Student: The target is a DUF2171 domain-containing protein from Paraburkholderia.

Target sequence: MPKKEAKDLQVGDVQLHAGMVRQTIVSVTPIGRTGGYVEITSHQLGKPDNVEVATVPAHMLVEVIED

Starting binder sequence: MSESEEREIMDFLFQGFRSFNQGLTLLARAGDEPAIKEFVRRSFTLHRPLFERILRRSDDPEVRRLVNSLMDYYESLLNN

Predicted structure:
């Protein structure tokens, strides 16, 4: 399963969050005084009205589902 | 480890993880880096006994992978 740094996630990417739930990326925004974090908003696949937020180190590798 | 105990621990960890993300995001928006580090450290310490219980007792590879991913996330925040 391919990985990319959190800061490189694109809107529409599908992330495998903590190995459990597929999350479709809605936004990726740099956050924090030094820019060392990204704020990611996402929703579970099939639940576009249920948007969740997380803060992730900008360079943390995250799993992405291609296709 | 019984399937019900495992599920209860995982449900607890998941709920805590959601709350942690909300708190972390608020601190990150405020730009309060010392508070971020303290919040992360304390949260990781608080949940560590349950992480360790799962890793010591669970035979489910998916559950073990999930717990390791959560611990990796905490470690990444501490090392950032």
């Amino acid at each position: 399963m391919p990985k990319k740094e959190a800061k490189d996630l694109q809107v529409g990417d599908v992330q495998l969050h903590a190995g459990m739930v597929r999350q479709t990326i809605v936004s990726v925004t740099p956050i924090g005084r030094t820019g060392g974090y990204v704020e990611i908003t996402s929703h579970q696949l099939g639940k576009p009205d249920n948007v969740e937020v997380a803060t992730v180190p900008a360079h943390m590798l995250v799993e992405v589902i291609e296709d | 480890m019984s399937e019900s105990e495992e599920r209860e621990i995982m449900d607890f960890l998941f709920q805590g993880f959601r709350s942690f993300n909300q708190g972390l995001t608020l601190l990150a928006r405020a730009g309060d880096e010392p508070a971020i580090k303290e919040f992360v450290r304390r949260s990781f310490t608080l949940h560590r006994p349950l992480f360790e219980r799962i890793l010591r007792r669970s035979d489910d590879p998916e559950v073990r992978r999930l717990v390791n991913s959560l611990m990796d996330y905490y470690e990444s925040l501490l090392n950032n």

Tutor: Every structure and outcome here is a computed prediction, not a laboratory measurement.

Student: The first trial edits the binder with F to L at position 14, E to D at position 33 and Y to L at position 73. What happens?

Tutor: The predicted effect is strongly negative. Originally, binder F14 rests on target M20, binder E33 hydrogen-bonds to target R33's backbone, and binder Y73 to target T55's backbone. The variant cannot be placed reliably, and no single edit can be blamed.

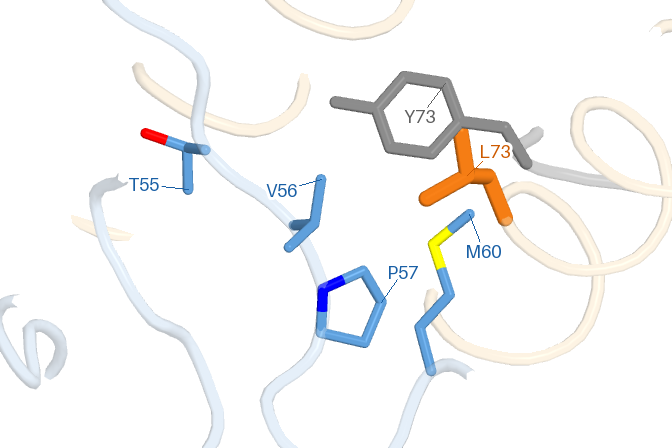
Y to L at position 73 near target T55, V56 and M60, with the old side chain gray, the new orange and target residues blue. Dashes in these pictures mark polar contacts in a single prediction; the description keeps to bonds found in a majority of the models.

Student: What about A to M at position 28, E to I at position 33 and L to I at position 77?

Tutor: It comes out far behind, with no dependable placement. Binder A28 normally touches target I31 and T55, while binder E33 and L77 meet target Y37. Added bulk, lost polarity or altered branching could each matter.

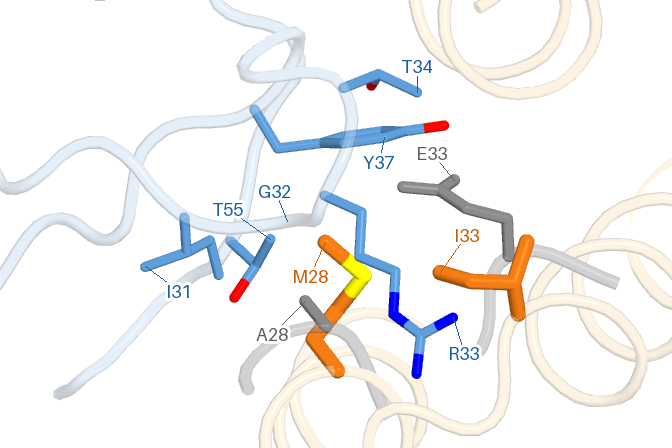
A to M at position 28 and E to I at position 33, near target I31, R33 and Y37.

Student: And F to L at positions 14 and 17, with E to D at position 33?

Tutor: This falls far behind in the prediction. The binder loses the rings that lie against target M20 and H17, but the new arrangement is too uncertain to reveal a cause.

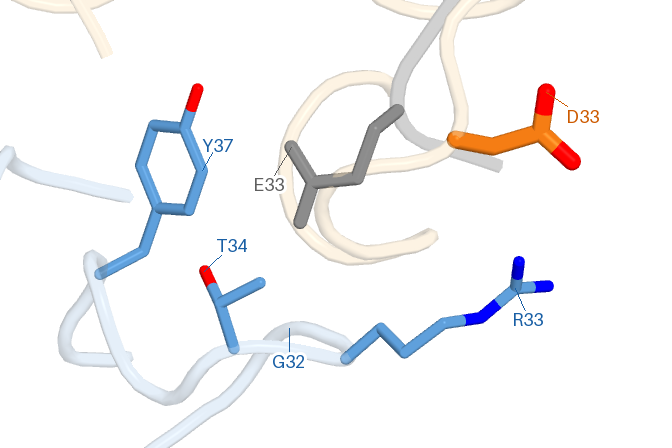
E to D at position 33, overlaid on the earlier pose near target R33 and Y37.

Student: R to K at position 29, I to L at position 36 and L to Q at position 77?

Tutor: The effect is strongly negative, leaving the modelled complex unresolved. Binder R29 ordinarily forms a salt bridge with target E39, and binder I36 and L77 lean on target Y37. Polar glutamine may suit that aromatic surface poorly, though it is not tried alone.

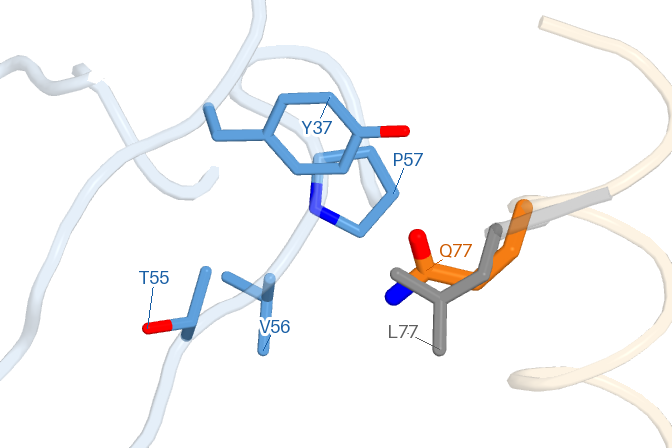
L to Q at position 77, near target Y37 and P57.

Student: What does E to D at position 33 do alone?

Tutor: It puts the design far behind, without a reliable pose. Binder E33 lies against target Y37 and hydrogen-bonds to target R33's backbone. Aspartate keeps the charge but is one carbon shorter, which suggests that reach matters.

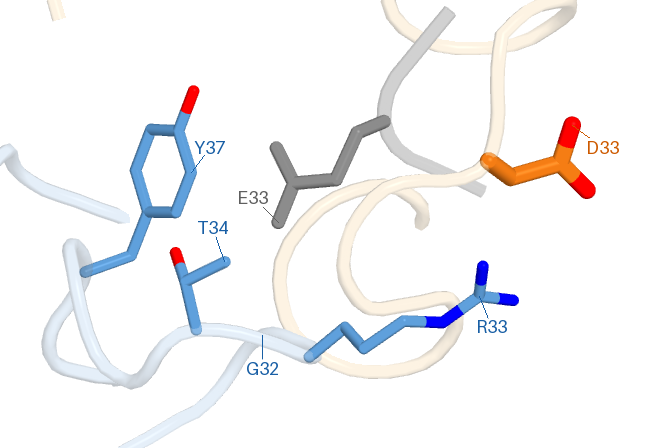
E to D at position 33, superimposed on the earlier pose beside target G32, R33 and Y37.

Student: How about N to H at position 21?

Tutor: The predicted effect is negative. Binder N21 sits against target A54. With the larger histidine, the binder's placement becomes uncertain, so the contacts give no explanation.

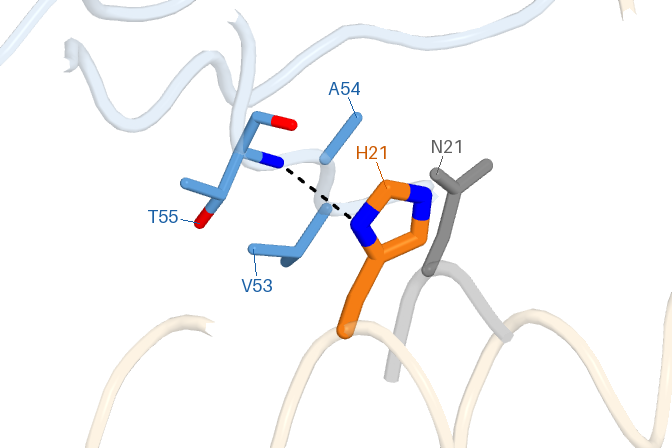
N to H at position 21, near target V53, A54 and T55.

Student: F to L at position 14 with E to D at position 33?

Tutor: The pair comes out behind. Without a trustworthy pose, the old contacts with target M20, R33 and Y37 cannot be confirmed. The aspartate is harmful alone, so this says little about the leucine.

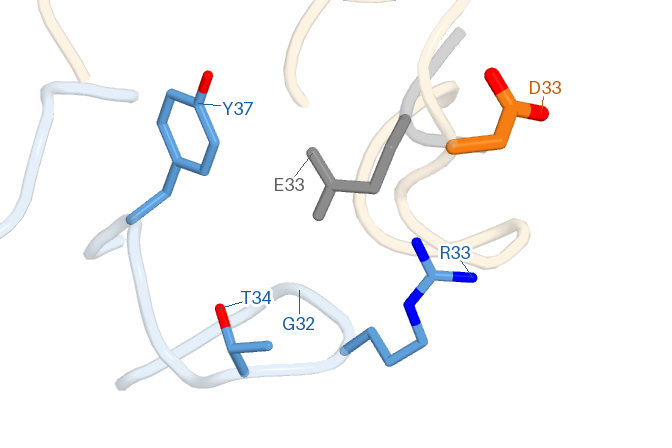
E to D at position 33, near target R33, T34 and Y37.

Student: And A to F at position 28?

Tutor: That has a negative predicted effect. Binder A28 tucks its methyl group against target I31 and T55. A phenyl ring may crowd them, though the variant's placement is unresolved.

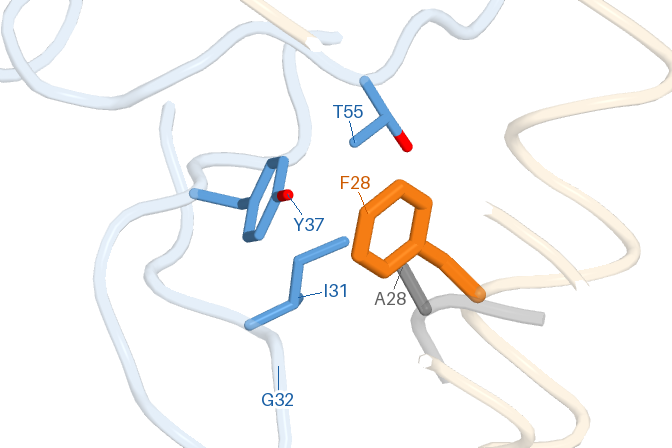
A to F at position 28, near target I31 and T55.

Student: R to E at position 18, E to N at position 33 and N to Q at position 80?

Tutor: It lands far behind, with no settled pose. Binder R18 forms a salt bridge with target E52, so reversing its charge could cause repulsion. Binder E33 and N80 hydrogen-bond to the backbone of target R33 and G36 respectively, so those edits may also contribute.

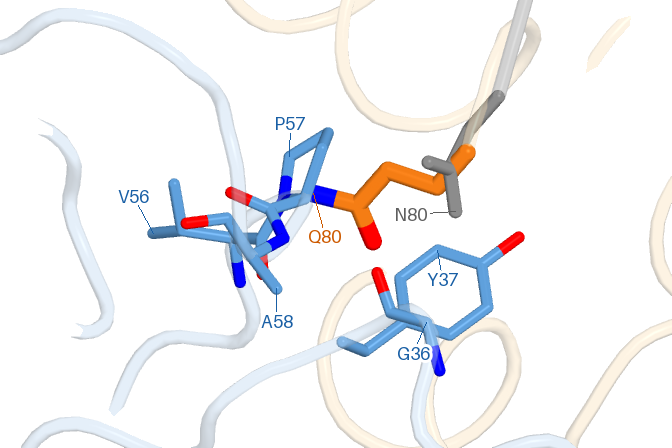
N to Q at position 80, overlaid on the earlier pose near target G36, Y37 and P57.

Student: What about L to Y at position 66?

Tutor: The predicted effect is neutral. Binder L66 touches target M20, and tyrosine also reaches target A18, without evident benefit. The edit is not kept.

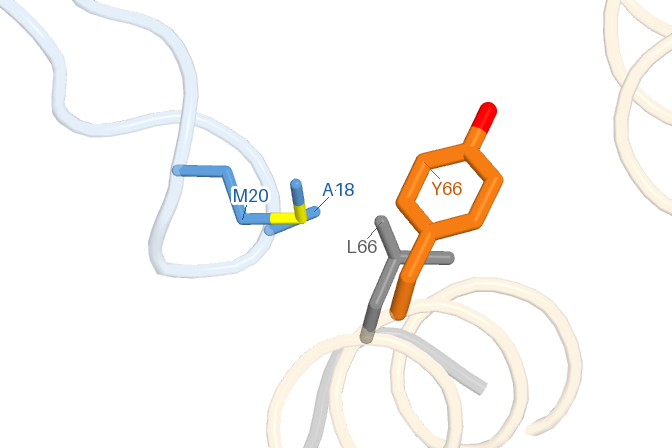
L to Y at position 66, near target A18 and M20.

Student: L to V at position 24?

Tutor: It comes out about level and is set aside. Either side chain meets target T55. Elsewhere, binder E33 gains contact with target G32 and binder N80 hydrogen-bonds to target Y37, while binder L66 leaves target M20.

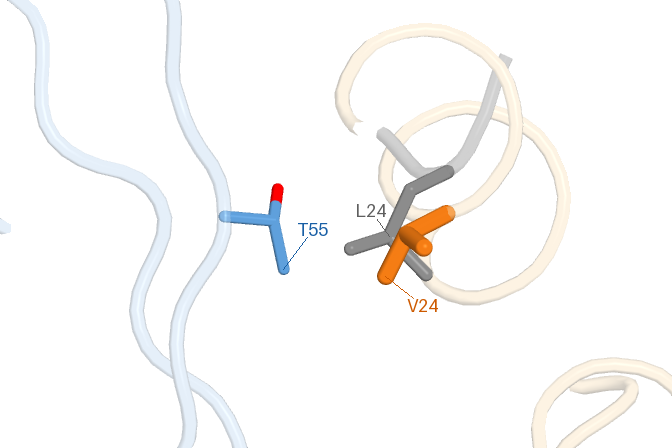
L to V at position 24, beside target T55.

Student: E to D at position 62?

Tutor: The prediction is essentially unchanged. Binder E62 has no lasting target contact, whereas aspartate touches target M20 to no apparent advantage. The starting sequence remains the working design.

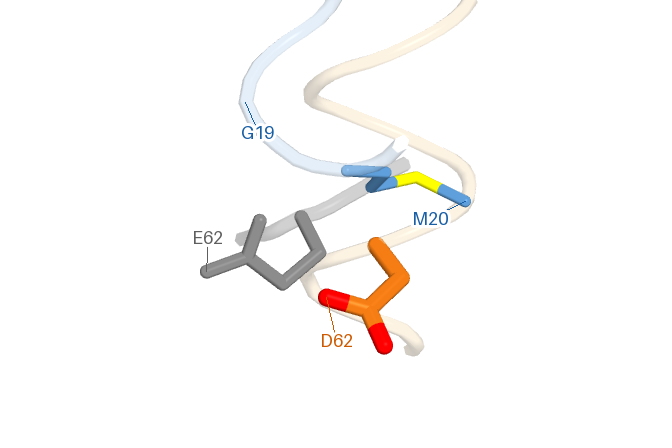
E to D at position 62, near target G19 and M20.

Student: And L to W at position 77?

Tutor: This comes out far ahead and becomes the working design. Binder L77, on the third helix, contacts target Y37 and P57. Tryptophan keeps those, extends to target V56 and M60, and hydrogen-bonds to target T55's backbone. Its broad ring probably covers this nonpolar patch better, while its NH can satisfy a backbone carbonyl. The gain comes despite losses elsewhere, including binder Y73's hydrogen bond to target T55.

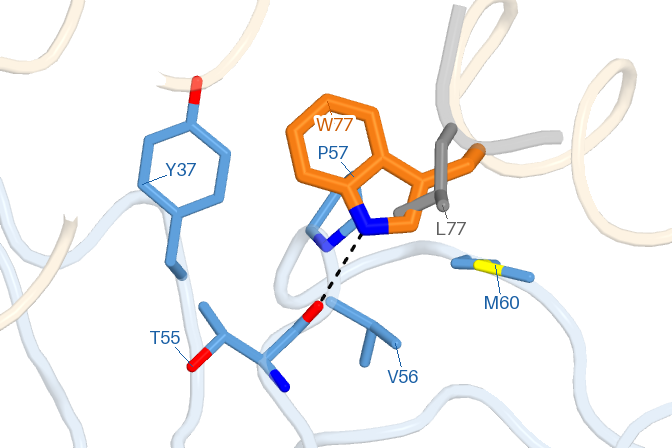
L to W at position 77, with the old binder overlaid on the new pose near target Y37, T55, V56, P57 and M60.

Student: N to H at position 21 with I to V at position 36?

Tutor: The predicted effect is strongly negative, so neither is kept. The new residues still touch target A54 and Y37 respectively, but binder L24 and A28 lose target T55, perhaps because the first helix shifts.

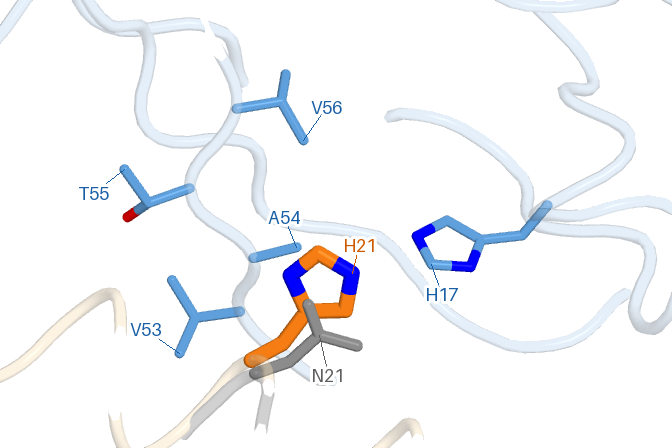
N to H at position 21, near target H17, A54 and T55.

Student: F to L at position 14 with I to V at position 36?

Tutor: The pair comes out ahead and joins the working design. Binder F14 now rests on target M20 and V21, whereas leucine only grazes V21. Binder V36 retains target Y37. These contacts do not explain the gain, and neither edit can take sole credit.

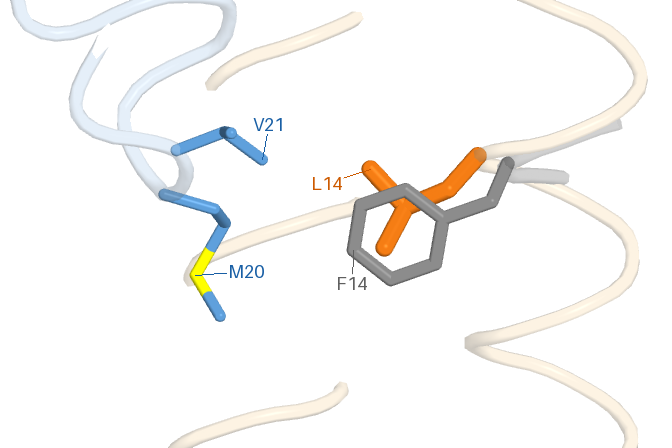
F to L at position 14, near target M20 and V21.

Student: E to D at position 33 with L to A at position 70?

Tutor: It falls far behind the working design and cannot be placed reliably. Binder L70 only brushes target A18, while binder E33 engages target G32, R33 and Y37. Given its earlier effect alone, aspartate is the likelier cause.

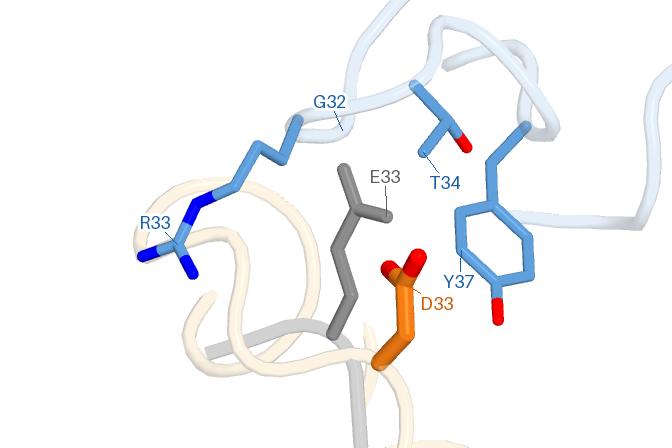
E to D at position 33, near target G32, R33 and Y37.

Student: How about M to K at position 10?

Tutor: The predicted effect is neutral, and methionine stays. Binder M10 just skims target M20 and lysine finds no consistent partner, so little seems at stake.

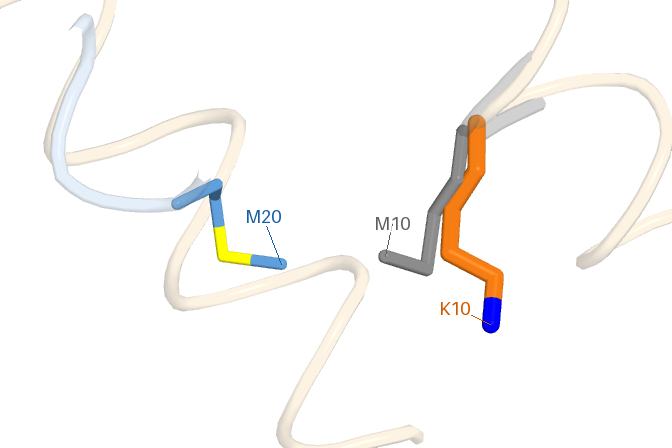
M to K at position 10, near target M20.

Student: E to V at position 6, F to L at position 17 and N to H at position 21?

Tutor: The predicted effect is positive, and all are carried forward. Binder position 6 has no persistent target contact either way. Binder L17 keeps target H17 but gives up target A18. Binder H21 retains target A54 and adds target T55, hydrogen-bonding to its backbone as binder T25 stops doing so. Binder L13 and L70 also gain target M20. Histidine comes out behind in earlier trials, so any benefit from it presumably depends on the surrounding residues.

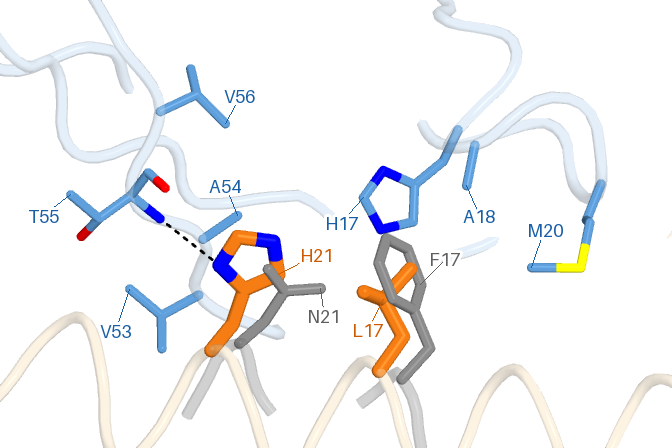
N to H at position 21 and F to L at position 17, near target H17, A18, A54 and T55.

Student: And N to Y at position 80?

Tutor: It comes out far behind. Tyrosine preserves contact with target P57 and M60 and adds a hydrogen bond to M60's backbone. However, binder H21 and L24 no longer nestle against target T55, and binder E33 loses target G32. The bulky end residue may unsettle the wider interface.

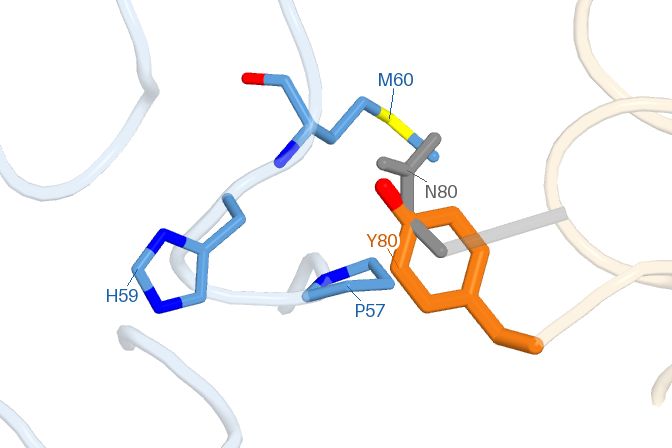
N to Y at position 80, near target P57, H59 and M60.

Student: Which design is best overall?

Tutor: The working design carrying V6, L14, L17, H21, V36 and W77. It comes out far ahead of the start, with a confidently predicted interface.

Final binder sequence: MSESEVREIMDFLLQGLRSFHQGLTLLARAGDEPAVKEFVRRSFTLHRPLFERILRRSDDPEVRRLVNSLMDYYESWLNN

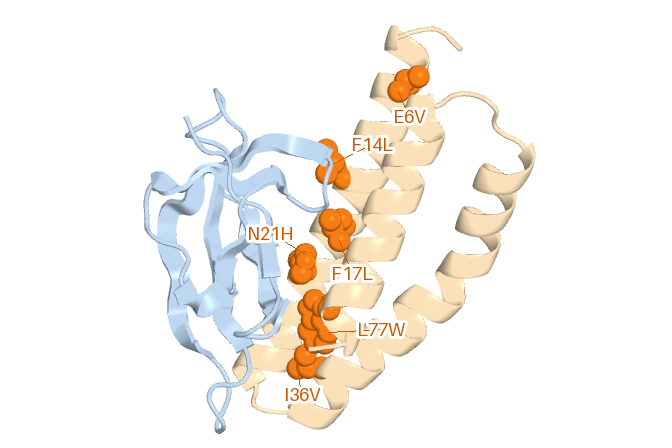
The final complex, with the target pale blue, the binder pale orange and side chains that differ from the start as orange spheres.

Student: What does this target want from a binder?

Tutor: The predictions most clearly favor tryptophan at binder position 77, covering target Y37, V56, P57 and M60, and glutamate at binder position 33, long enough to reach target R33's backbone.

In the favored design, binder H21 and T25 supply hydrogen bonds to target T55, while binder R18 and R29 pair with target E52 and E39, although neither arginine is edited alone. Nonpolar binder residues, including L13, L14, L66 and L70, surround target M20, and binder Y73 lies across target H17, A18 and M60. The starting binder also tolerates valine at position 24 or tyrosine at position 66.

The predictions disfavor a shorter acid at binder position 33, phenylalanine at position 28 and tyrosine at position 80. An added contact does not guarantee better predicted binding, so each edit needs judging against the whole interface.